The target is the BTB domain of human BTB/POZ domain-containing protein 18.

Target sequence: CDVLLQAEGEAVPAHCCILSACSPFFTERLERERPAQGGKVVLELGGLKISTLRKLVDFLYTSEMEVSQ

Starting binder, a nanobody numbered sequentially along the chain: QVQLVETGGGLVQAGGSLRLSCATSGFLLNFDFMGWYRQAPGKERELVASIILSRFIEYADSVKGRFTISRDNAKNTISLEMNSLKPDDTAVYYCNILALTPGAEENWGQGTQVTVSS

Folding the sequences together gives this model.
């Protein structure tokens, strides 16, 4: 995993390719926050509950598997 | 350049209803991650409702059960239906992309004033 999504002080690991494939929101934010010399991208998703963030990530990964099939 | 335009505010008696609408004057790449905020005099702007991917909806506890956020994909608009309004709901209401980090530059619109008289 090359991204950490954070909400309410907890982190959910994810992949840039999965996030970007599902929404231009992530494409734009990942590019904005990308470290100059690599390392993980950390996105703070303030305003979201951690339970919602986990459901969102599960949804995005499920949607990417369906498109791949 | 994207501009967000909020409409539907006004003066209403307690117990009344209003429907706010949010439209863009251009293409908004991040329309999948939208929210309604409000700011009362002397208070910080607070997130009232959010809608993500037309699917994940959250409300602030103070408005849950009274407010409904929705998205009209055909018109590319986000709405906030407000019922059972209370004087404490008095504020300027704004729509925007969900604010994710401190100091992020966002293009806030003018907002729409909602005033609830007792």
């Amino acid at each position: 995993c090359d991204v950490l999504l954070q909400a309410e002080g907890e982190a959910v690991p994810a992949h840039c390719c999965i996030l970007s494939a599902c929404s231009p929101f992530f494409t734009e934010r990942l590019e904005r926050e990308r470290p100059a010399q690599g390392g993980k991208v950390v996105l703070e998703l303030g305003g979201l509950k951690i339970s919602t963030l986990r459901k969102l990530v599960d949804f995005l990964y499920t949607s990417e598997m369906e498109v791949s099939q | 350049q994207v501009q967000l335009v909020e409409t539907g505010g006004g003066l209403v008696q307690a117990g009344g209803s209003l429907r706010l609408s949010c439209a863009t004057s251009g293409f908004l790449l991040n329309f999948d991650f939208m929210g309604w905020y409000r700011q009362a005099p002397g208070k910080e702007r607070e997130l009232v409702a959010s809608i993500i991917l037309s699917r994940f909806i959250e409300y602030a506890d103070s408005v849950k059960g009274r407010f409904t956020i929705s998205r009209d994909n055909a018109k590319n608009t986000i709405s906030l239906e407000m019922n059972s309004l209370k004087p404490d709901d008095t504020a300027v209401y704004y729509c925007n992309i969900l604010a994710l980090t401190p100091g992020a530059e966002e293009n806030w619109g003018q907002g729409t004033q909602v005033t609830v008289s007792s």

Every structure and every outcome below is computed, not measured: the effect of each sequence change is inferred from how favorably a structure prediction model rates the modelled interface.

### Asn30Ser, Arg55Lys and Glu58Arg

Predicted affinity for the target after Asn30Ser, Arg55Lys and Glu58Arg together: reduced. In the parent, Asn30 in CDR1 packs against the target's Phe25. In CDR2, Arg55 packs against the target's Phe59, while Glu58 lies on its Lys49 and Thr52 and hydrogen-bonds to Thr52. The model cannot place this candidate with confidence, so its new contacts are unknown. Glu58Arg puts a positive charge where a negative one faced Lys49, and repulsion may contribute, but the three mutations cannot be separated. The parent stays.

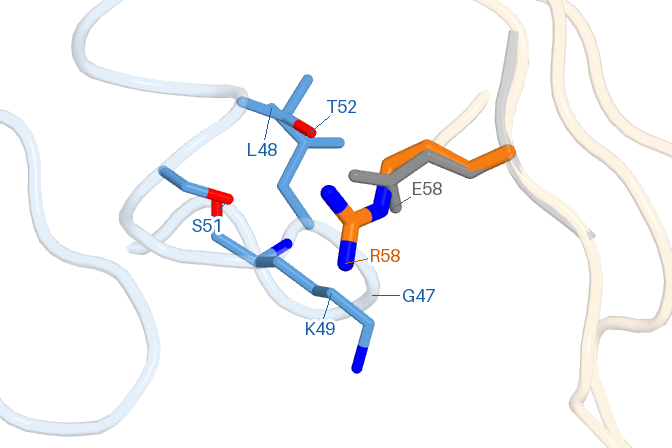
Close-up of Glu58Arg laid onto the earlier design's pose, with the old side chain in gray, the new one in orange and target residues, including Lys49 and Thr52, in blue. The close-ups each come from a single predicted structure, whose polar contacts are dashed; the text counts only contacts that most of the models share.

### Asn30His

Asn30His is likely, relative to the parent, neutral for binding the target. The CDR1 side chain at position 30 packs against the target's Phe25 before and after the change, and His30 also reaches the target's Glu28. That added contact appears to bring little, perhaps because the original one with Phe25 is simply kept. The parent is retained.

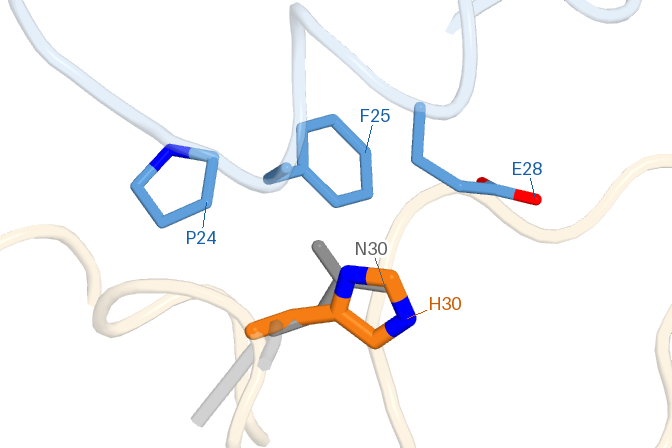
Close-up of Asn30His with the target's Pro24, Phe25 and Glu28.

### Asn30Asp, Phe56His and Glu58Trp

With Asn30Asp, Phe56His and Glu58Trp in place, the binder is predicted to underperform the parent by a wide margin. The parent's Asn30 touches the target's Phe25. Its Phe56, in CDR2, packs across the target's Lys55, Leu56 and Phe59, and its Glu58 holds Thr52 through packing and a hydrogen bond. No reliable placement emerges for the candidate. Histidine is more polar than phenylalanine and may suit the greasy Leu56 and Phe59 less well, though any of the three mutations could be responsible. None is carried forward.

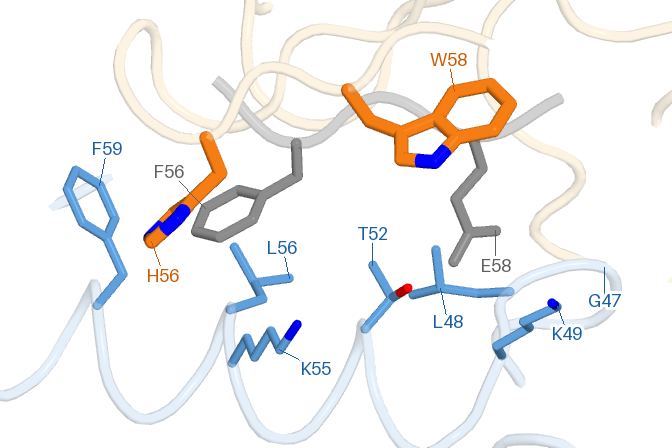
Close-up of Phe56His and Glu58Trp with target residues including Thr52, Lys55, Leu56 and Phe59.

### Asn30Phe, Leu53Val and Phe56Asn

Affinity for the target after Asn30Phe, Leu53Val and Phe56Asn is predicted to be reduced. Asn30 again starts on the target's Phe25, and Leu53 in CDR2 starts on its Phe59. Phe56 covers Lys55, Leu56 and Phe59. The candidate's own contacts cannot be read, because its modelled position is uncertain. Phe56Asn replaces a large aromatic ring with a small polar amide beside apolar target residues, which may be part of the loss. The mutations were made together, so the share of each stays open, and the parent stands.

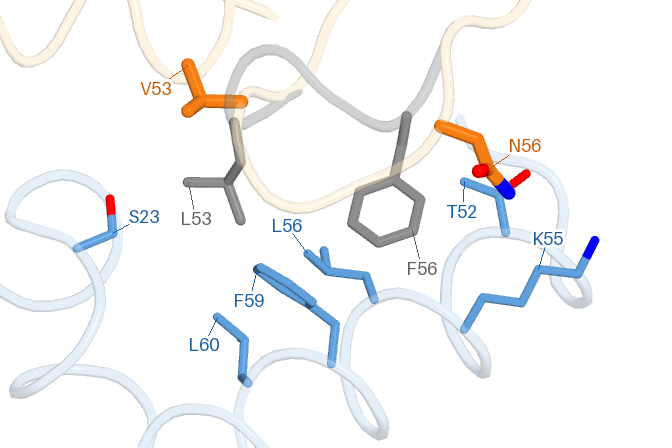
Close-up of Leu53Val and Phe56Asn laid onto the earlier design's pose, with target residues including Lys55, Leu56 and Phe59.

### Leu29Phe

Leu29Phe is likely, relative to the parent, neutral for binding the target. Leu29, in CDR1, makes only marginal contact with the target's Pro24 and Phe25, and Phe29 makes no lasting contact at all. Elsewhere, the binder's Ile97 in CDR3 gives up its packing on Phe25. The contacts do not explain why this loss leaves the prediction about level. The parent is kept.

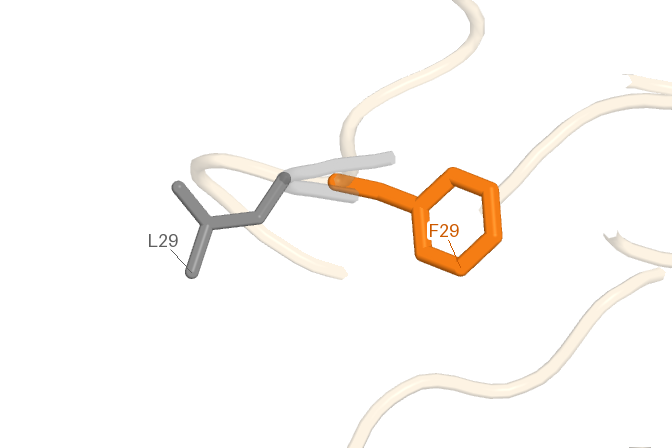
Close-up of Leu29Phe, with the old binder laid onto the new pose and no target residue near enough to be drawn.

### Phe33Met and Arg55Lys

With Phe33Met and Arg55Lys in place, the binder is predicted to underperform the parent. Phe33, in CDR1, packs against the target's Phe25 and Phe26, while Arg55 rests on its Phe59. The candidate has no dependable modelled pose to compare. Methionine lacks the aromatic ring that phenylalanine offers to Phe25 and Phe26, a possible reason for the decline, but Arg55Lys may contribute as well. Neither mutation is adopted.

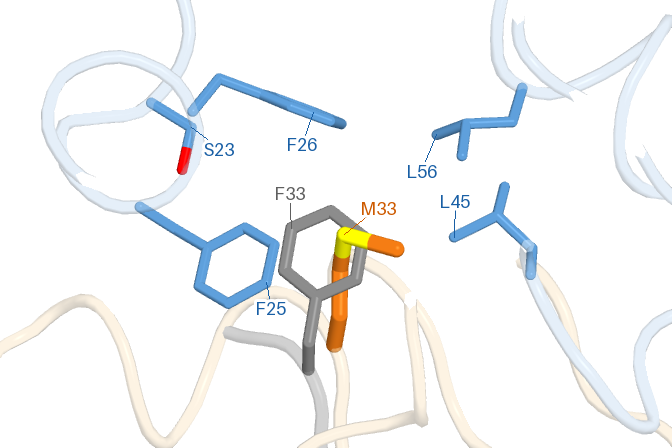
Close-up of Phe33Met with target residues including Phe25 and Phe26.

### Phe33Ile, Leu53Gly and Thr101Ser

Predicted affinity for the target after Phe33Ile, Leu53Gly and Thr101Ser: reduced. The parent places Phe33 on the target's Phe25 and Phe26 and Leu53 on its Phe59. Thr101, in CDR3, only grazes Arg29 and Glu44. The candidate's placement is again too uncertain for contacts to be compared. Glycine has no side chain to replace leucine's apolar surface, which may hurt at position 53, yet the combined test cannot isolate that effect. The parent remains.

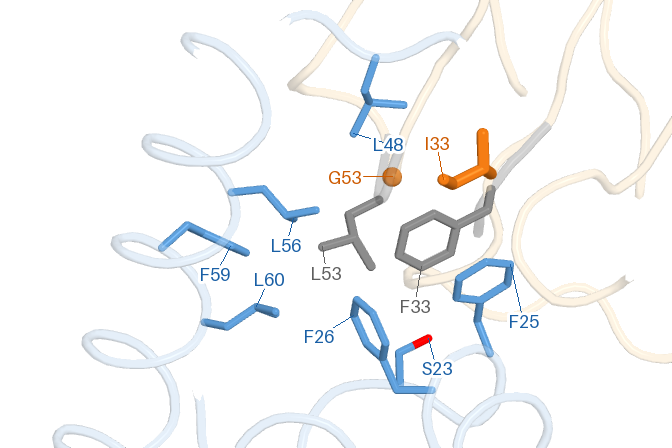
Close-up of Phe33Ile and Leu53Gly laid onto the earlier design's pose, with target residues including Phe25, Phe26 and Phe59.

### Met34His and Leu98Arg

The pair Met34His and Leu98Arg is likely, relative to the parent, beneficial for binding the target. Position 34, in CDR1, has no steady target contact before or after. Position 98, in CDR3, had none either, but the Arg98 side chain now hydrogen-bonds to the backbone of the target's Gly47. The binder also shifts. Asp32 gains packing on Phe25, and Leu53 gains Phe25 and Phe26, while Phe33 leaves both phenylalanines and Ile52 leaves Leu48. Arginine's long polar side chain plausibly helps, although this test alone cannot divide the credit. Both mutations enter the new parent.

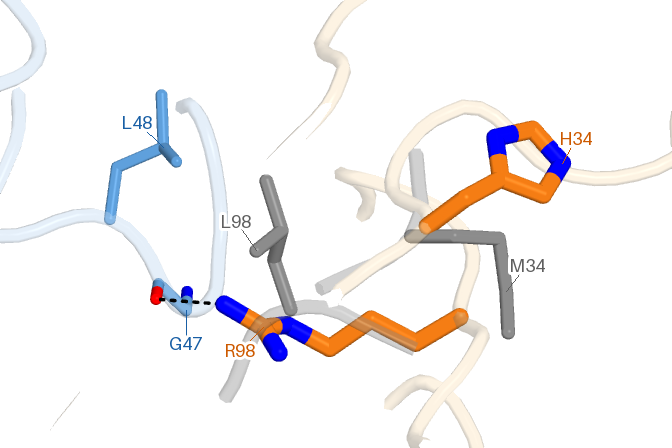
Close-up of Leu98Arg and Met34His with the target's Gly47 and Leu48, the old binder laid onto the new pose.

### Arg98Thr

With Arg98Thr in place, the binder is predicted to underperform the parent by a wide margin. Only position 98 changes, and His34 stays. The parent's Arg98 side chain hydrogen-bonds to the backbone of the target's Gly47, whereas the threonine candidate gets no trustworthy placement. Threonine is much shorter and uncharged, so it probably cannot replace what arginine does here. This isolates Arg98 as important in the current parent, which is unchanged.

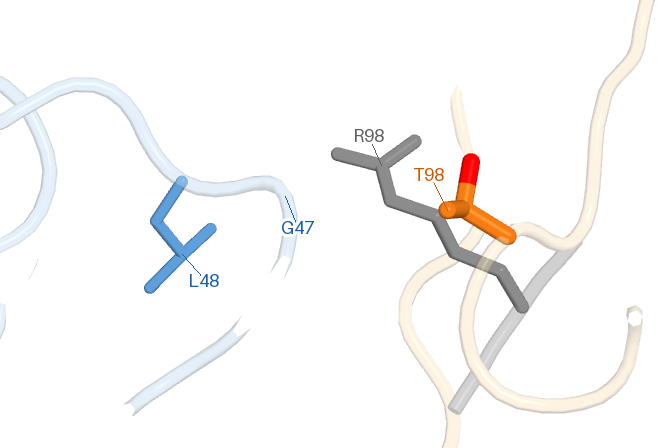
Close-up of Arg98Thr laid onto the earlier design's pose, with the target's Gly47 and Leu48.

### Ile57Leu and Thr101Ser

Affinity for the target after Ile57Leu and Thr101Ser is predicted to be unchanged. Position 57, in CDR2, has no steady target contact with either residue. Thr101 brushes the target's Arg29 and Gly46, and Ser101 brushes these and Glu44. Nearby, Leu100 gains packing on Phe25 and a hydrogen bond from its backbone to Arg29, but loses the backbone-to-backbone hydrogen bond with Gly46. These gains and losses may roughly cancel. Neither mutation is carried forward.

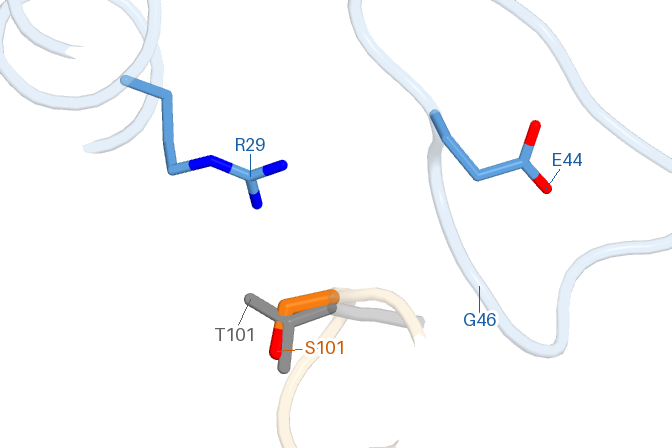
Close-up of Thr101Ser with the target's Arg29, Glu44 and Gly46.

### Leu100Asn

Leu100Asn is likely, relative to the parent, strongly detrimental to binding the target. Leu100, in CDR3, packs on the target's Leu48 and pairs backbone to backbone with Gly46 through a hydrogen bond. The asparagine candidate cannot be positioned confidently. A polar amide is a poor substitute for leucine against the apolar Leu48, which may account for the fall. Leu100 stays.

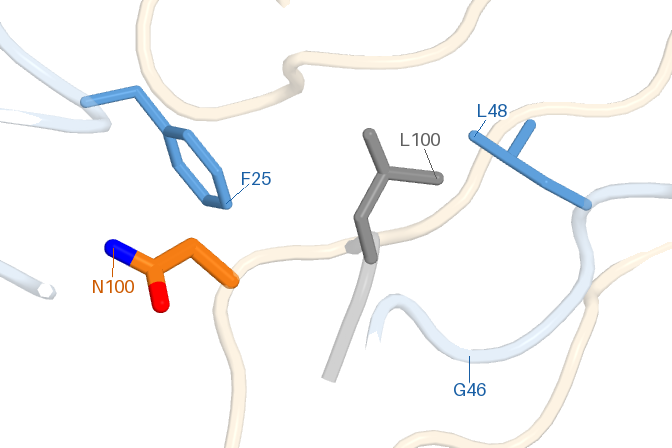
Close-up of Leu100Asn laid onto the earlier design's pose, with the target's Phe25, Gly46 and Leu48.

### Glu58Asp, Arg98Ser and Ala99Leu

With Glu58Asp, Arg98Ser and Ala99Leu in place, the binder is predicted to fall far below the parent. The parent's Glu58 packs on and hydrogen-bonds to the target's Thr52 and forms a salt bridge with Lys55. Arg98 bonds to the Gly47 backbone, and Ala99 only skims Gly46. The new arrangement is unclear. Serine, like threonine, lacks arginine's length and charge, a likely contributor given the result of Arg98Thr, but the other two mutations may also matter. All three are dropped.

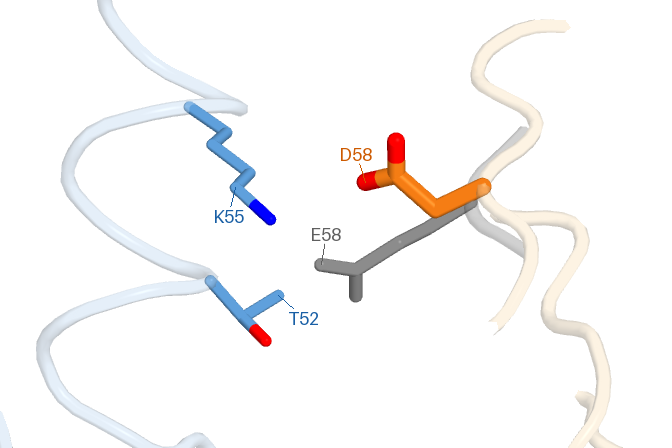
Close-up of Glu58Asp laid onto the earlier design's pose, with the target's Thr52 and Lys55.

### Leu53Met, Arg98Lys and Ala99Gly

Predicted affinity for the target after Leu53Met, Arg98Lys and Ala99Gly: reduced. Met53 keeps leucine's packing on the target's Phe25 and Phe26 and adds Leu56. Lys98 keeps the side-chain hydrogen bond to the Gly47 backbone and also packs on Gly47. Gly99 exchanges a slight touch on Gly46 for one on Gly47. Asp32 even gains a salt bridge with Arg29, and Leu100 gains packing on Phe25 and a backbone-to-backbone hydrogen bond with Gly47. The contacts therefore do not explain the decline. The parent is kept.

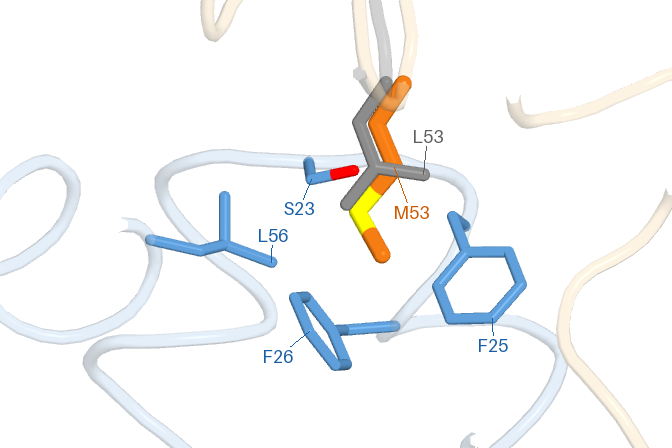
Close-up of Leu53Met with the target's Ser23, Phe25, Phe26 and Leu56.

### Ile52Tyr, Arg55Ile and Phe56Trp

The combination Ile52Tyr, Arg55Ile and Phe56Trp is likely, relative to the parent, detrimental to binding the target. All three positions are in CDR2. Ile52 packs on the target's Leu56, while Tyr52 moves to Leu48 and Thr52. Arg55 packs on Cys22 and Phe59 and its side chain hydrogen-bonds to the Cys22 backbone; Ile55 packs on Leu56 and Leu60 instead. Trp56 preserves phenylalanine's contacts with Lys55, Leu56 and Phe59. Leu100 loses Leu48. The contacts do not single out a culprit, and the parent stands.

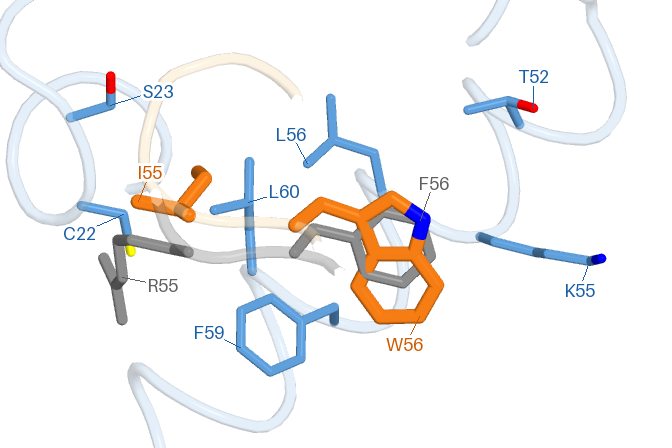
Close-up of Arg55Ile and Phe56Trp with target residues including Cys22, Lys55, Leu56, Phe59 and Leu60.

### Arg55Leu

With Arg55Leu in place, the binder is predicted to outperform the parent. The change gives up arginine's packing on the target's Cys22 and Phe59 and its hydrogen bond to the Cys22 backbone. Leu55 makes only light contact with Cys22, Ser23, Phe59 and Leu60, while the backbone of Leu100 gains a hydrogen bond to Arg29. An uncharged, apolar side chain may be more at ease near Phe59 and Leu60, though the contacts support this only weakly. Leu55 joins the parent.

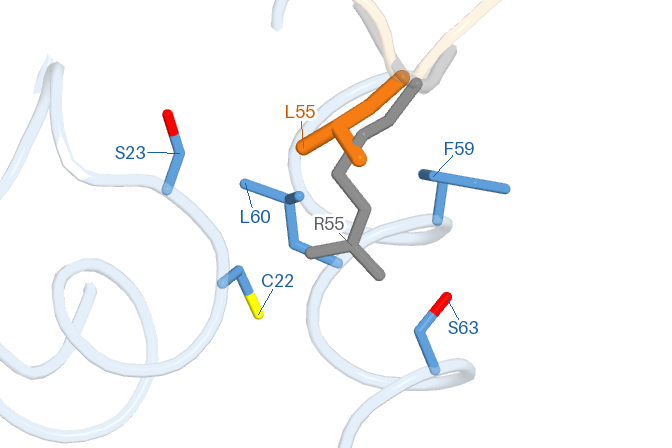
Close-up of Arg55Leu with target residues including Cys22, Ser23, Phe59 and Leu60.

### Phe56Leu

Affinity for the target after Phe56Leu is predicted to be reduced. The binder's Phe56 packs on the target's Lys55, Leu56 and Phe59; its replacement, leucine, keeps the first two but loses Phe59. Ile52 gains packing on the target's Leu48, which does not make up the difference. Leucine is apolar but smaller and not aromatic, so the lost contact with Phe59 is a reasonable explanation. Phe56 remains in the parent.

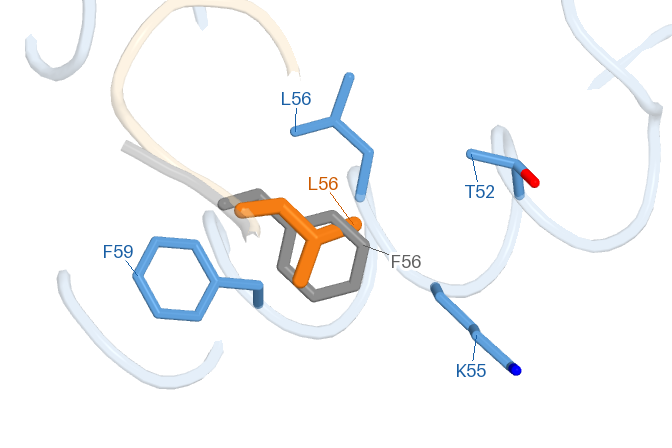
Close-up of Phe56Leu with the target's Thr52, Lys55, Leu56 and Phe59.

### Thr101Asp

Thr101Asp is likely, relative to the parent, beneficial for binding the target. Thr101 only grazes the target's Arg29 and Gly46, whereas Asp101 forms salt bridges with Arg29 and Arg32. Asp32 also gains a salt bridge with Arg29, while the backbone of Leu100 loses its hydrogen bond to that residue. A negative charge facing two positive ones is the likely source of the gain. Asp101 is carried forward.

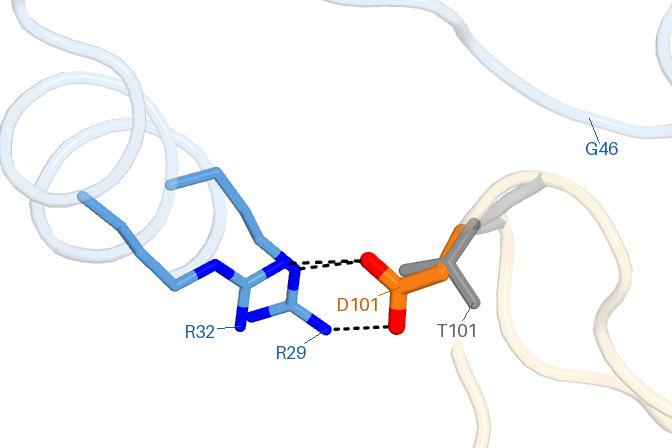
Close-up of Thr101Asp with the target's Arg29, Arg32 and Gly46.

### Phe31Tyr

With Phe31Tyr in place, the binder is predicted to match the parent. Position 31, in CDR1, has no steady contact with the target as phenylalanine or as tyrosine. The added hydroxyl group therefore has no evident partner on the target, in keeping with the level result. The parent keeps Phe31.

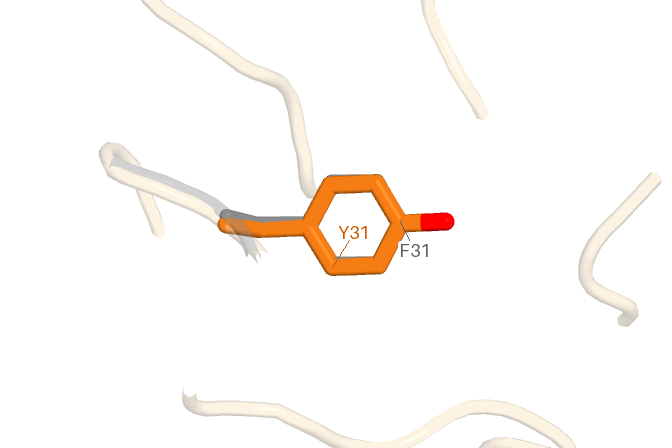
Close-up of Phe31Tyr, with no target residue near enough to be drawn.

### Phe31Tyr, Phe33Tyr and Ser54Gly

Predicted affinity for the target after Phe31Tyr, Phe33Tyr and Ser54Gly: improved. Positions 31 and 54 make no steady target contact before or after, and Tyr33 packs on the target's Leu48 just as Phe33 did. Ile52 gains packing on Leu56, while Leu55 loses Phe59. Phe31Tyr alone was neutral in this same parent, so the gain probably depends on Phe33Tyr, Ser54Gly or the combination. The contacts do not say which. All three mutations are carried forward.

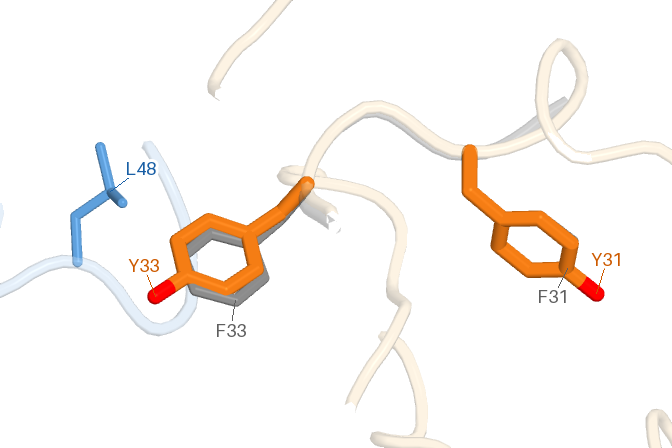
Close-up of Phe33Tyr and Phe31Tyr with the target's Leu48.

### The overall best design

This last candidate is the overall best, predicted to be far better than the starting binder. It carries Phe31Tyr, Phe33Tyr, Met34His, Ser54Gly, Arg55Leu, Leu98Arg and Thr101Asp.

Final sequence: QVQLVETGGGLVQAGGSLRLSCATSGFLLNYDYHGWYRQAPGKERELVASIILGLFIEYADSVKGRFTISRDNAKNTISLEMNSLKPDDTAVYYCNIRALDPGAEENWGQGTQVTVSS

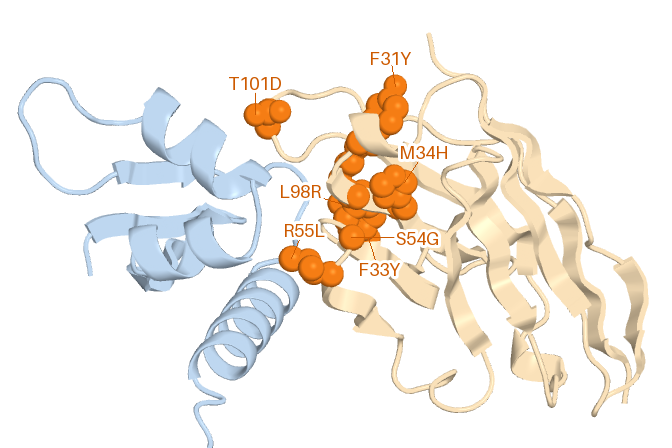
The whole final complex, with the target in pale blue, the binder in pale orange and the side chains that differ from the start as orange spheres.

### What this target wants from a binder

The predictions favor apolar side chains over the target's Phe25, Phe26, Leu48, Leu56 and Phe59, framed by charged and polar partners. Position 56 favors phenylalanine: leucine alone is worse, while histidine, asparagine and tryptophan appear only in losing combinations. Position 100 favors leucine, and asparagine there is strongly disfavored. Leu53 and Ile52 supply more apolar contact, but their replacements were never tested alone. Position 33 accepts phenylalanine or tyrosine; methionine and isoleucine appear only in losing combinations.

Around that core, position 98 favors arginine, whose side chain reaches the Gly47 backbone. Threonine alone is far worse, and serine and lysine remain less certain because they came with other changes. Position 101 favors aspartate, facing Arg29 and Arg32, and Asp32, never varied, adds negative charge nearby. Glu58 pairs with Thr52 and Lys55; arginine, tryptophan and aspartate there all belong to losing combinations. Position 55 favors leucine over arginine, though lysine and isoleucine have been tried only alongside other mutations.

The predictions advise against polar replacements at position 100, a smaller side chain at 56 and the loss of arginine at 98. Positions 30 and 31 look more forgiving, since Asn30His and Phe31Tyr alone change little. A contact tally is not enough by itself: Arg55Leu gives up contacts and still improves the prediction, while the combination with Lys98 gains some and declines.